Side-chain replacements in a minibinder against an Agrobacterium MliC family protein

The target is an MliC family protein from Agrobacterium.

Target sequence: MASIISMTATPLLADDITIPMPADTKVEHVDATYQCGQEKVTVTYINAGSVNLARLGMGDTIIVASSVIAASGAKYAGGPYVWWSKGEEAELYDVVKDPQMNAATHCSTVKG

Starting binder sequence: SAAVGGLNPEELAAYQAQDYIFRVWLARGFTEEKVRELLREKQFDGAATDADLDFYMKIFRVVREVYEEENQ

Backbone model:
């Protein structure tokens, strides 16, 4: 008696990252696209109680940056990047290329 | 590292946000004085109090301890 075992490969899907929050936490997010020199950076600003994040999409790279202290606007740090948004403008620092944070890339929102 | 295990949640969040940047500054050989200056003037844009800076300098020292352990 020969048994045929058919194994279908389950497709691997990219999973979301889930952060459980206390009950009744209001979660808000805002999407924006910026032109930063010749490149576009997509940003999702996420606010959920004390959690304030910016998800930066730079080509195929995703960086999640956390809110840090700023005198004005909103500033976020994640990996080698500092993202500083002020109205329709933003500045992007790459601390690997610019260790003393002297030369930001200037970014502005892309209008529809 | 045992130093990371001693961080409360607020400190751990700061560690996670700053770890990479602090490691870059450590690799460049920046002093504590230089790191504090960069935090004050560049990263926090002058908005941080001395207490805020002391908090982040504690985090820098934890990152440095881990960094040195990795490079022994």
């Amino acid at each position: 008696m020969a048994s045929i075992i058919s194994m279908t490969a389950t497709p691997l899907l990219a999973d979301d990252i889930t952060i459980p929050m206390p009950a009744d936490t209001k979660v808000e997010h805002v999407d924006a696209t910026y032109q930063c020199g010749q490149e576009k950076v997509t940003v999702t600003y996420i606010n959920a109680g004390s959690v304030n994040l910016a998800r930066l999409g730079m080509g195929d790279t995703i960086i999640v940056a956390s809110s840090v202290i700023a005198a004005s606007g909103a500033k976020y740090a994640g990996g080698p990047y500092v993202w500083w948004s002020k109205g329709e403008e933003a500045e992007l620092y790459d601390v690997v290329k610019d260790p003393q944070m002297n030369a930001a890339t200037h970014c502005s929102t892309v209008k529809g | 590292s045992a130093a990371v295990g001693g961080l409360n949640p607020e400190e751990l969040a700061a560690y996670q946000a700053q770890d990479y940047i602090f490691r870059v500054w450590l690799a460049r050989g920046f002093t504590e004085e230089k790191v504090r200056e960069l935090l004050r003037e560049k990263q926090f844009d002058g908005a941080a109090t001395d207490a805020d800076l002391d908090f982040y300098m504690k985090i820098f020292r934890v990152v440095r301890e881990v960094y040195e352990e990795e490079n022994q």

All structures and effects on binding described here are a model's predictions, plausible perhaps, but not measured.

Variant 1. Asp45Gly, in a loop of the binder, is predicted to diminish binding. Asp45 rests against the target's Trp84, whereas glycine loses that contact and only grazes the target's Ala71 and Lys75. Removing the side chain may both uncover the tryptophan ring and loosen the loop. The starting design remains the running best.

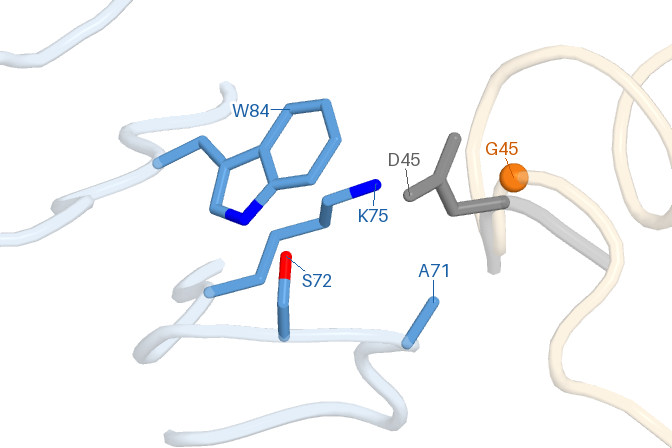
Asp45Gly, with the old side chain in gray, the new residue in orange and the target's Ala71, Ser72, Lys75 and Trp84 in blue. The close-ups each come from a single predicted structure, whose polar contacts are dashed; the text counts only contacts that most of the models share.

Variant 2. Phe44Leu, in the binder's third helix, also diminishes predicted binding. Phenylalanine covers the target's Val68 and Ile69, but leucine reaches only Ile69. Elsewhere, binder Tyr56 gains packing and a hydrogen bond to the backbone of Ile69, while binder Gln43 leaves the target's Met101. The broader ring probably suits this nonpolar loop better, and Phe44 stays.

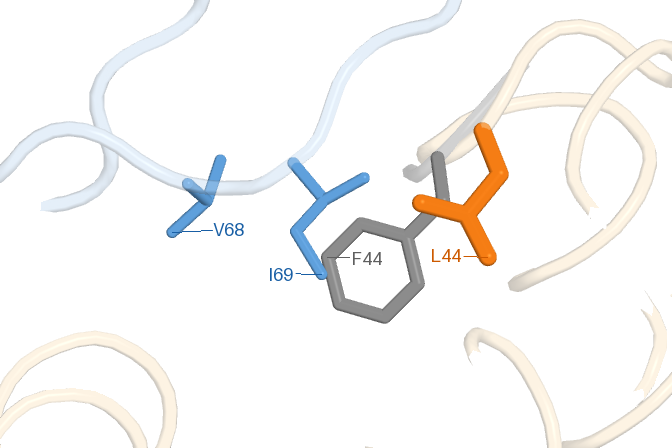
Phe44Leu beside the target's Val68 and Ile69.

Variant 3. Trp25Val, in the binder's second helix, is predicted to diminish binding sharply. Tryptophan lies against the target's Val95 and hydrogen-bonds to the backbone of its Pro99. With valine, the binder cannot be placed reliably, perhaps because the short side chain offers neither the reach nor the hydrogen-bond donor of the indole ring. Trp25 is kept.

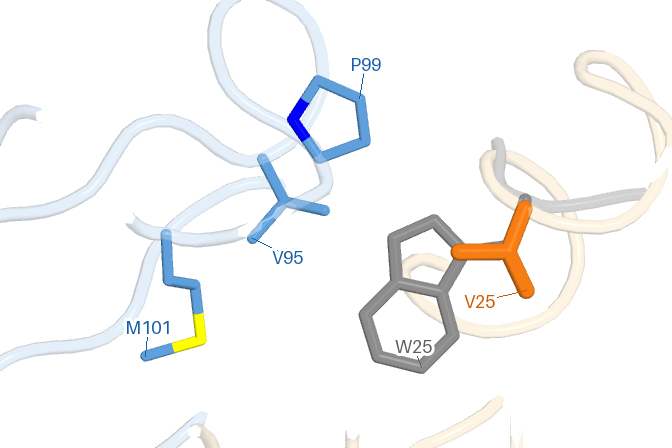
Trp25Val with the target's Val95, Pro99 and Met101.

Variant 4. Asp52Glu, in the binder's fourth helix, leaves predicted binding about the same. Both acidic side chains lean on the target's Ile69, so the extra length seems to add nothing useful. The running best does not change.

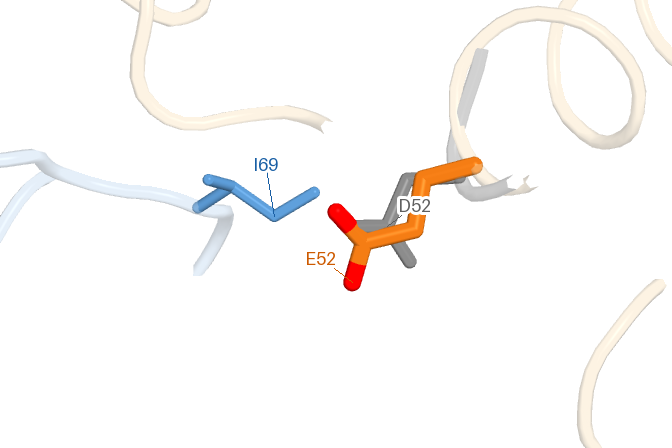
Asp52Glu next to the target's Ile69.

Variant 5. Gln43Leu, in the binder's third helix, is predicted to boost binding. The residue's backbone keeps its hydrogen bond to the target's Lys75, while the side chain switches from the target's Met101 to its Val82. Leucine is likely a better partner than a polar amide for this hydrophobic strand surface. This variant becomes the running best.

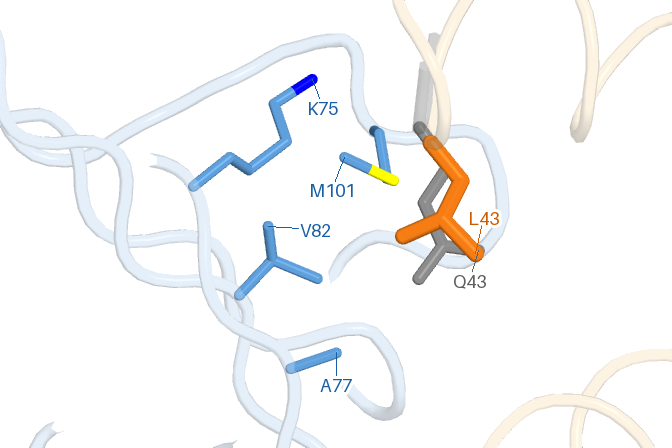
Gln43Leu among the target's Lys75, Ala77, Val82 and Met101.

Variant 6. Lys42Trp, one position earlier in the binder, greatly diminishes modelled binding. Lys42 runs along the target's Met101, hydrogen-bonds to that residue's backbone and to target Asn102, and bonds through its own backbone to target Lys75. The tryptophan variant has no dependable bound arrangement. A rigid, bulky ring presumably cannot stand in for a slender chain with a polar tip, and the replacement is dropped.

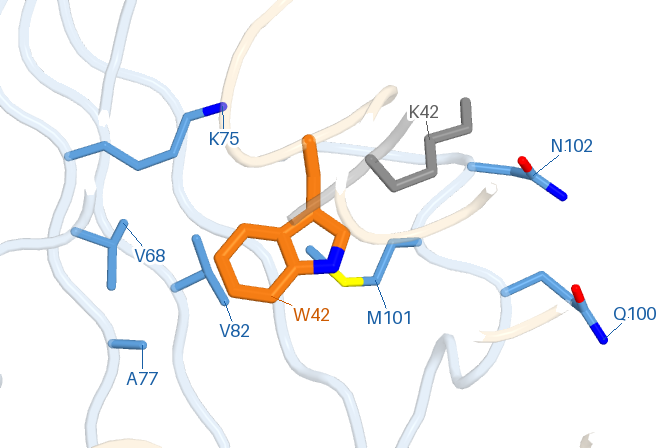
Lys42Trp with nearby target residues, including Lys75, Met101 and Asn102.

Variant 7. With Ile21Leu in the binder's second helix, binding is expected to diminish. Either residue meets the target's Val95, so the contacts do not explain the difference. The running best keeps isoleucine.

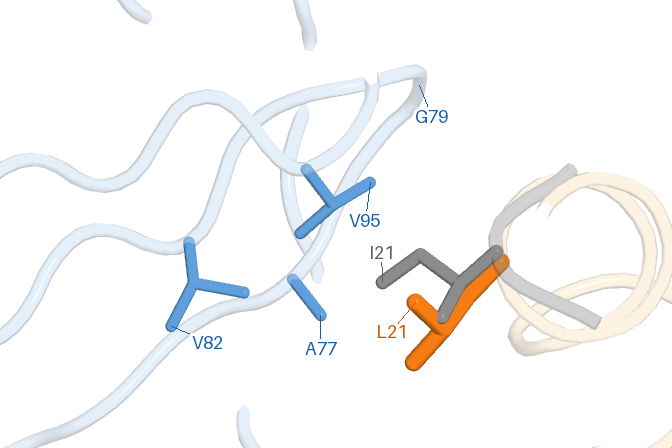
Ile21Leu with the target's Ala77, Gly79, Val82 and Val95.

Variant 8. Asp45Lys, in the binder's loop, is predicted to diminish binding severely. Aspartate sits against the target's Trp84, while lysine leaves the binder's placement uncertain. A long, positive side chain may crowd this site or be repelled by the target's nearby Lys75. Asp45 remains.

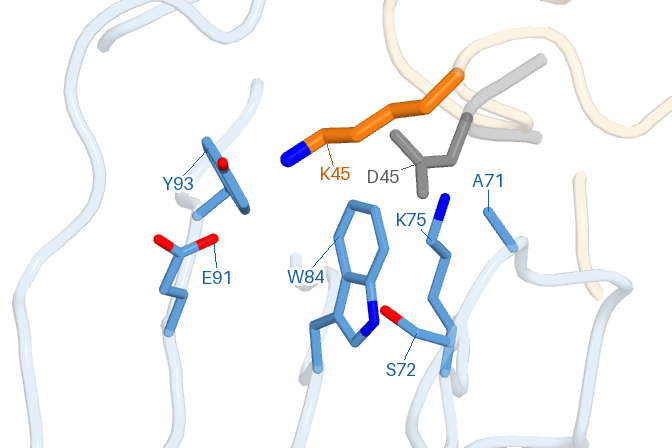
Asp45Lys with surrounding target residues, including Lys75, Trp84, Glu91 and Tyr93.

Variant 9. Phe30Val, in the loop between the binder's second and third helices, strongly diminishes computed binding. The ring lies over the target's Pro99 and Gln100, but valine makes no lasting contact, and binder Lys34 also loses its packing against Gln100. Valine appears too short to hold this edge of the interface together and is not carried forward.

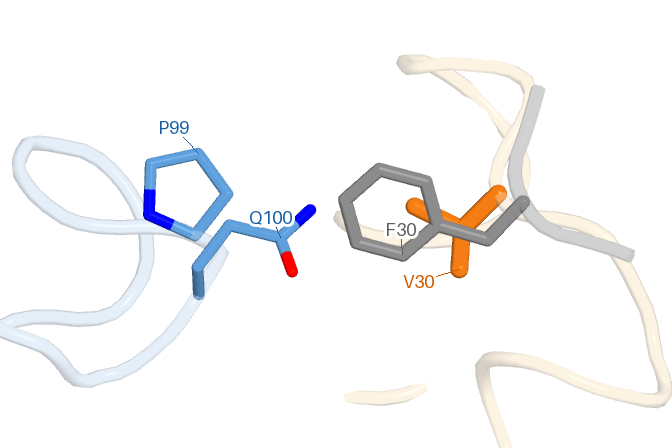
Phe30Val beside the target's Pro99 and Gln100.

Variant 10. Tyr20His, in the binder's second helix, makes little difference to predicted binding. Histidine keeps tyrosine's contacts with the target's Gly79 and Pro80 but gives up its Val96. A smaller ring may therefore be enough to cover this glycine-proline loop. The running best retains tyrosine.

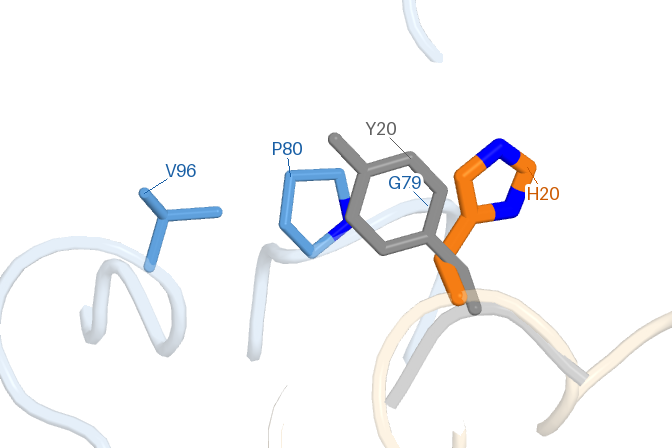
Tyr20His with the target's Gly79, Pro80 and Val96.

Variant 11. Asp45Ser is predicted to leave binding essentially unchanged. Serine preserves the binder loop's contact with the target's Trp84 and adds a hydrogen bond to its Lys75. Together with the glycine and lysine results, this suggests that a compact polar side chain against Trp84 matters more than a negative charge. Aspartate stays in the running best.

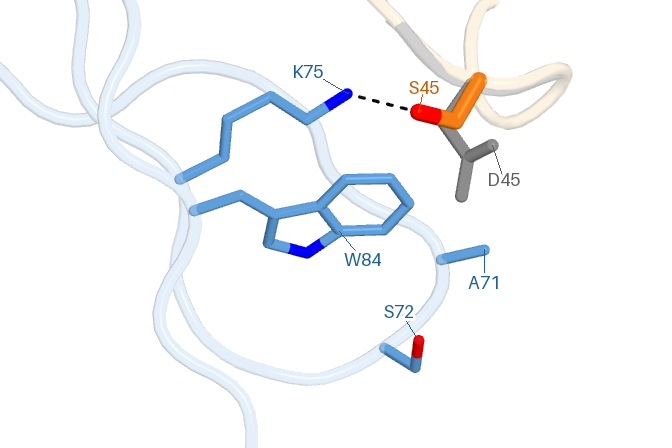
Asp45Ser with the target's Ala71, Ser72, Lys75 and Trp84.

Variant 12. Ala13Arg, in the binder's second helix, is about neutral for modelled binding. Neither residue has a persistent contact with the target, which probably explains why so large a change in size and charge is tolerated. The replacement is not adopted.

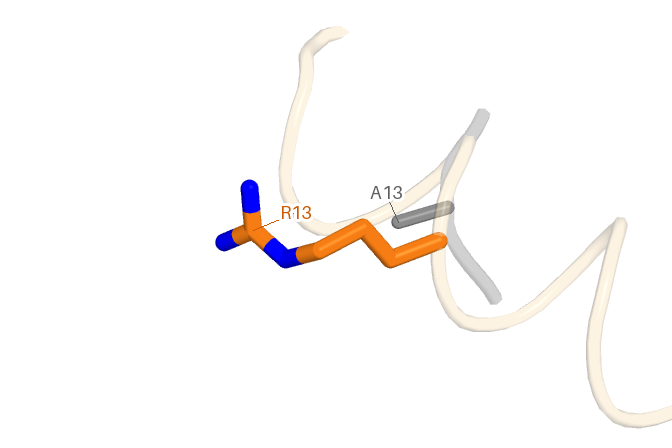
Ala13Arg, with no target residue close enough to be drawn.

Variant 13. Phe44Asn is expected to diminish binding greatly. The binder's phenylalanine spans the target's Val68 and Ile69, and with asparagine no trustworthy complex emerges. Leucine was a milder setback at this position, so both size and hydrophobic character seem to count. Phe44 is retained.

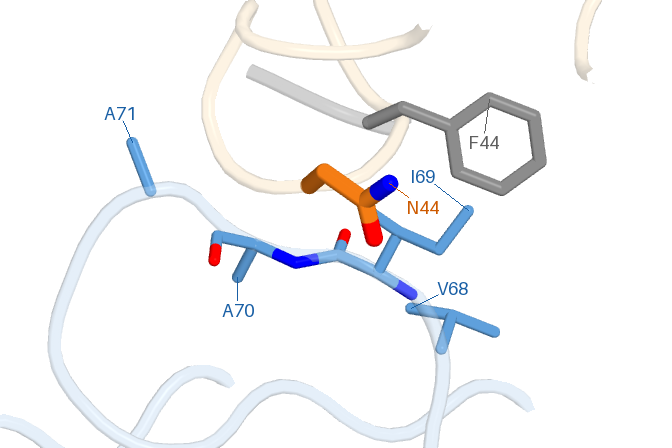
Phe44Asn, laid onto the earlier design's pose, with the target's Val68, Ile69, Ala70 and Ala71.

Variant 14. Arg28Asn, toward the end of the binder's second helix, boosts predicted binding. Both side chains rest on the target's Pro99, and the contacts offer no reason for the gain. The variant becomes the running best, carrying Asn28 along with Leu43.

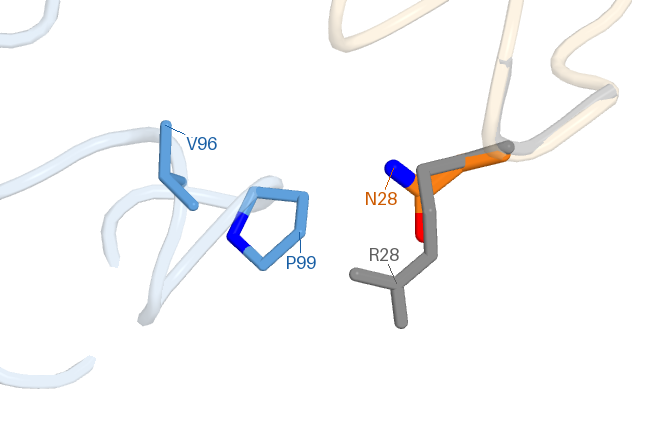
Arg28Asn near the target's Val96 and Pro99.

Variant 15. Gln18Lys, in the binder's second helix, is predicted to diminish binding. Lysine, like glutamine, only brushes the target's Val68. Farther away, binder Asp45 gains a hydrogen bond to the backbone of target Ala71, and binder Ala47 meets target Ile69 as binder Asp52 leaves it. A charge may be unwelcome beside this nonpolar surface, though such light contact is thin evidence. The running best is unchanged.

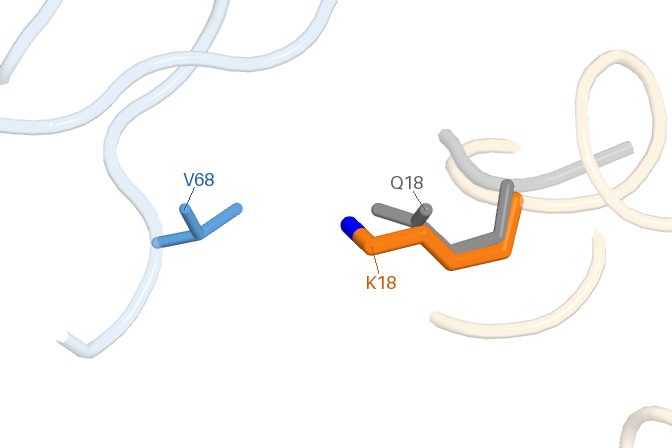
Gln18Lys next to the target's Val68.

Variant 16. Gln18Met, at the same binder position, is predicted to boost binding. Methionine trades a faint contact with the target's Val68 for one with its Ala77. Binder residues Ile21, Trp25 and Leu43 gain packing against the target's Pro80, Val95 and Met101, respectively. Meanwhile, binder Lys42 loses its hydrogen bonds to target Lys75 and the Met101 backbone, and binder Ala47 leaves target Ala70. The benefit may be indirect, through closer seating of the other hydrophobic side chains. Met18 joins the running best.

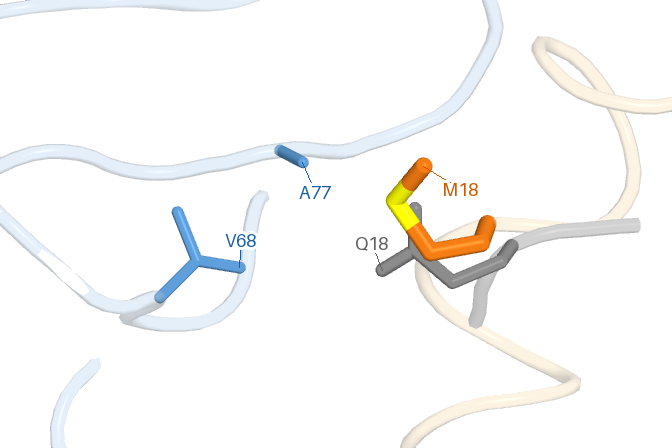
Gln18Met with the target's Val68 and Ala77.

Variant 17. Asn28Arg, which restores the binder's original residue, has little effect on computed binding. Contact with the target's Pro99 persists either way. The earlier advantage of asparagine does not show now that Met18 is present, so it may depend on context and is a weak basis for a rule. Asn28 stays.

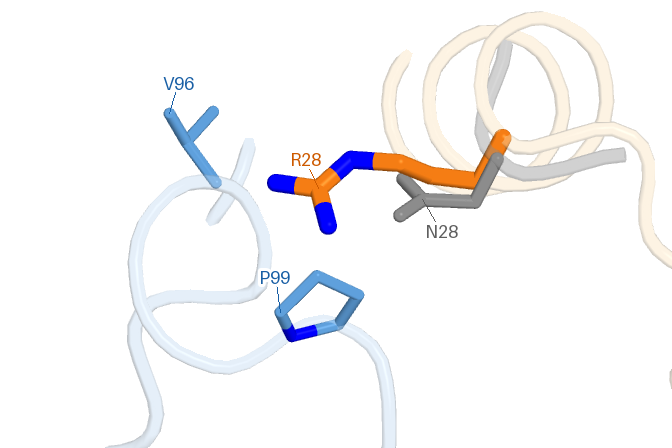
Asn28Arg near the target's Val96 and Pro99.

Variant 18. Leu38Lys, in the binder's third helix, sharply diminishes predicted binding. Lysine keeps leucine's contact with the target's Gln100 and adds hydrogen bonds to its backbone and side chain. Binder Trp25 gains packing against target Pro99, while binder Lys34 loses its packing against Gln100. The new bonds may fail to repay the cost of putting a charge where a hydrophobic residue sat. Leucine is kept.

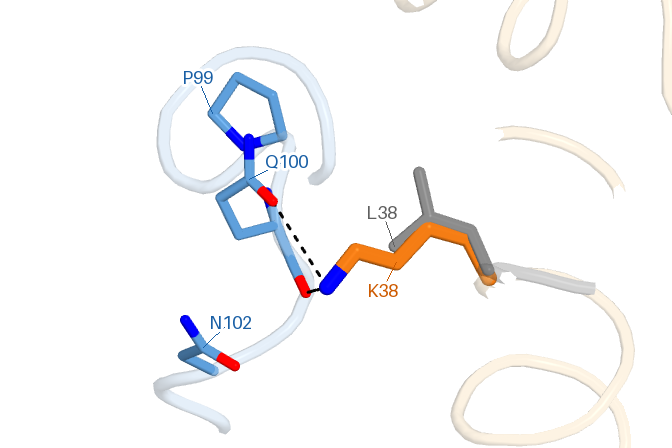
Leu38Lys with the target's Pro99, Gln100 and Asn102.

Variant 19. Met18Gly is expected to diminish binding. The binder's light touch on the target's Ala77 disappears, and binder Ile21 loses the contact with target Pro80 that came with methionine. This fits a supporting role for Met18, although glycine may also destabilize the helix. Methionine remains.

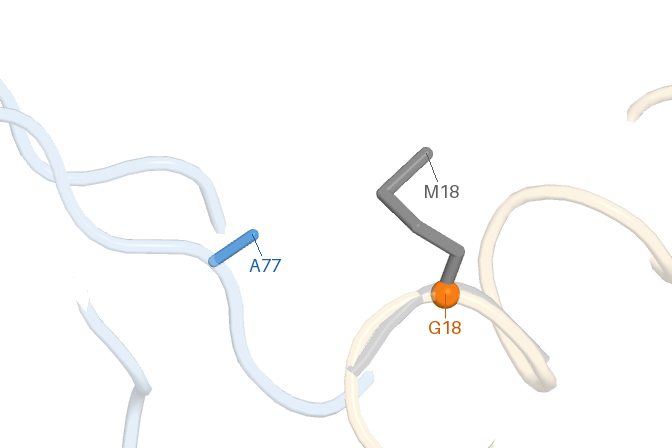
Met18Gly beside the target's Ala77.

The best design overall is variant 16, which combines Gln18Met, Arg28Asn and Gln43Leu. It is predicted to bind far better than the starting design, and its interface is modelled with confidence.

Final binder sequence: SAAVGGLNPEELAAYQAMDYIFRVWLANGFTEEKVRELLREKLFDGAATDADLDFYMKIFRVVREVYEEENQ

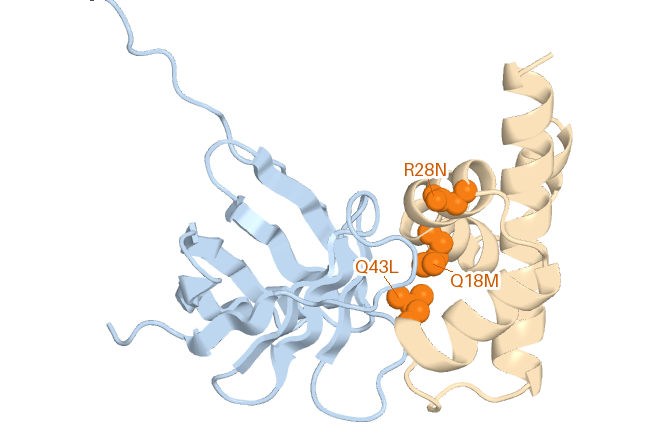
The final complex, with the target in pale blue, the binder in pale orange and the side chains of Met18, Asn28 and Leu43 as orange spheres.

The predictions favor a binder that covers the target's loops with large hydrophobic side chains. The binder's main anchors appear to be Trp25 against the target's Val95 and the backbone of its Pro99, Phe30 over the target's Pro99 and Gln100, and Phe44 across the target's Val68 and Ile69. Among these rings, nonpolar chains are preferred: isoleucine at binder position 21 by target Pro80 and Val95, leucine at 38 by target Gln100, leucine at 43 by target Val82 and Met101, and methionine at 18 on the fringe of the contact.

Polar residues are favored at binder position 42, where lysine lies along target Met101 and bonds to Asn102, and at 45, where a compact aspartate or serine meets target Trp84. Binder positions 13, 20 and 52 tolerate the replacements tried, and any preference for asparagine at 28 is uncertain. The predictions argue against shrinking the aromatic anchors, putting a bulky ring at 42, introducing lysine at 18, 38 or 45, or using glycine at 18 or 45. Added hydrogen bonds alone do not ensure better predicted binding, particularly when they come at the price of a hydrophobic side chain.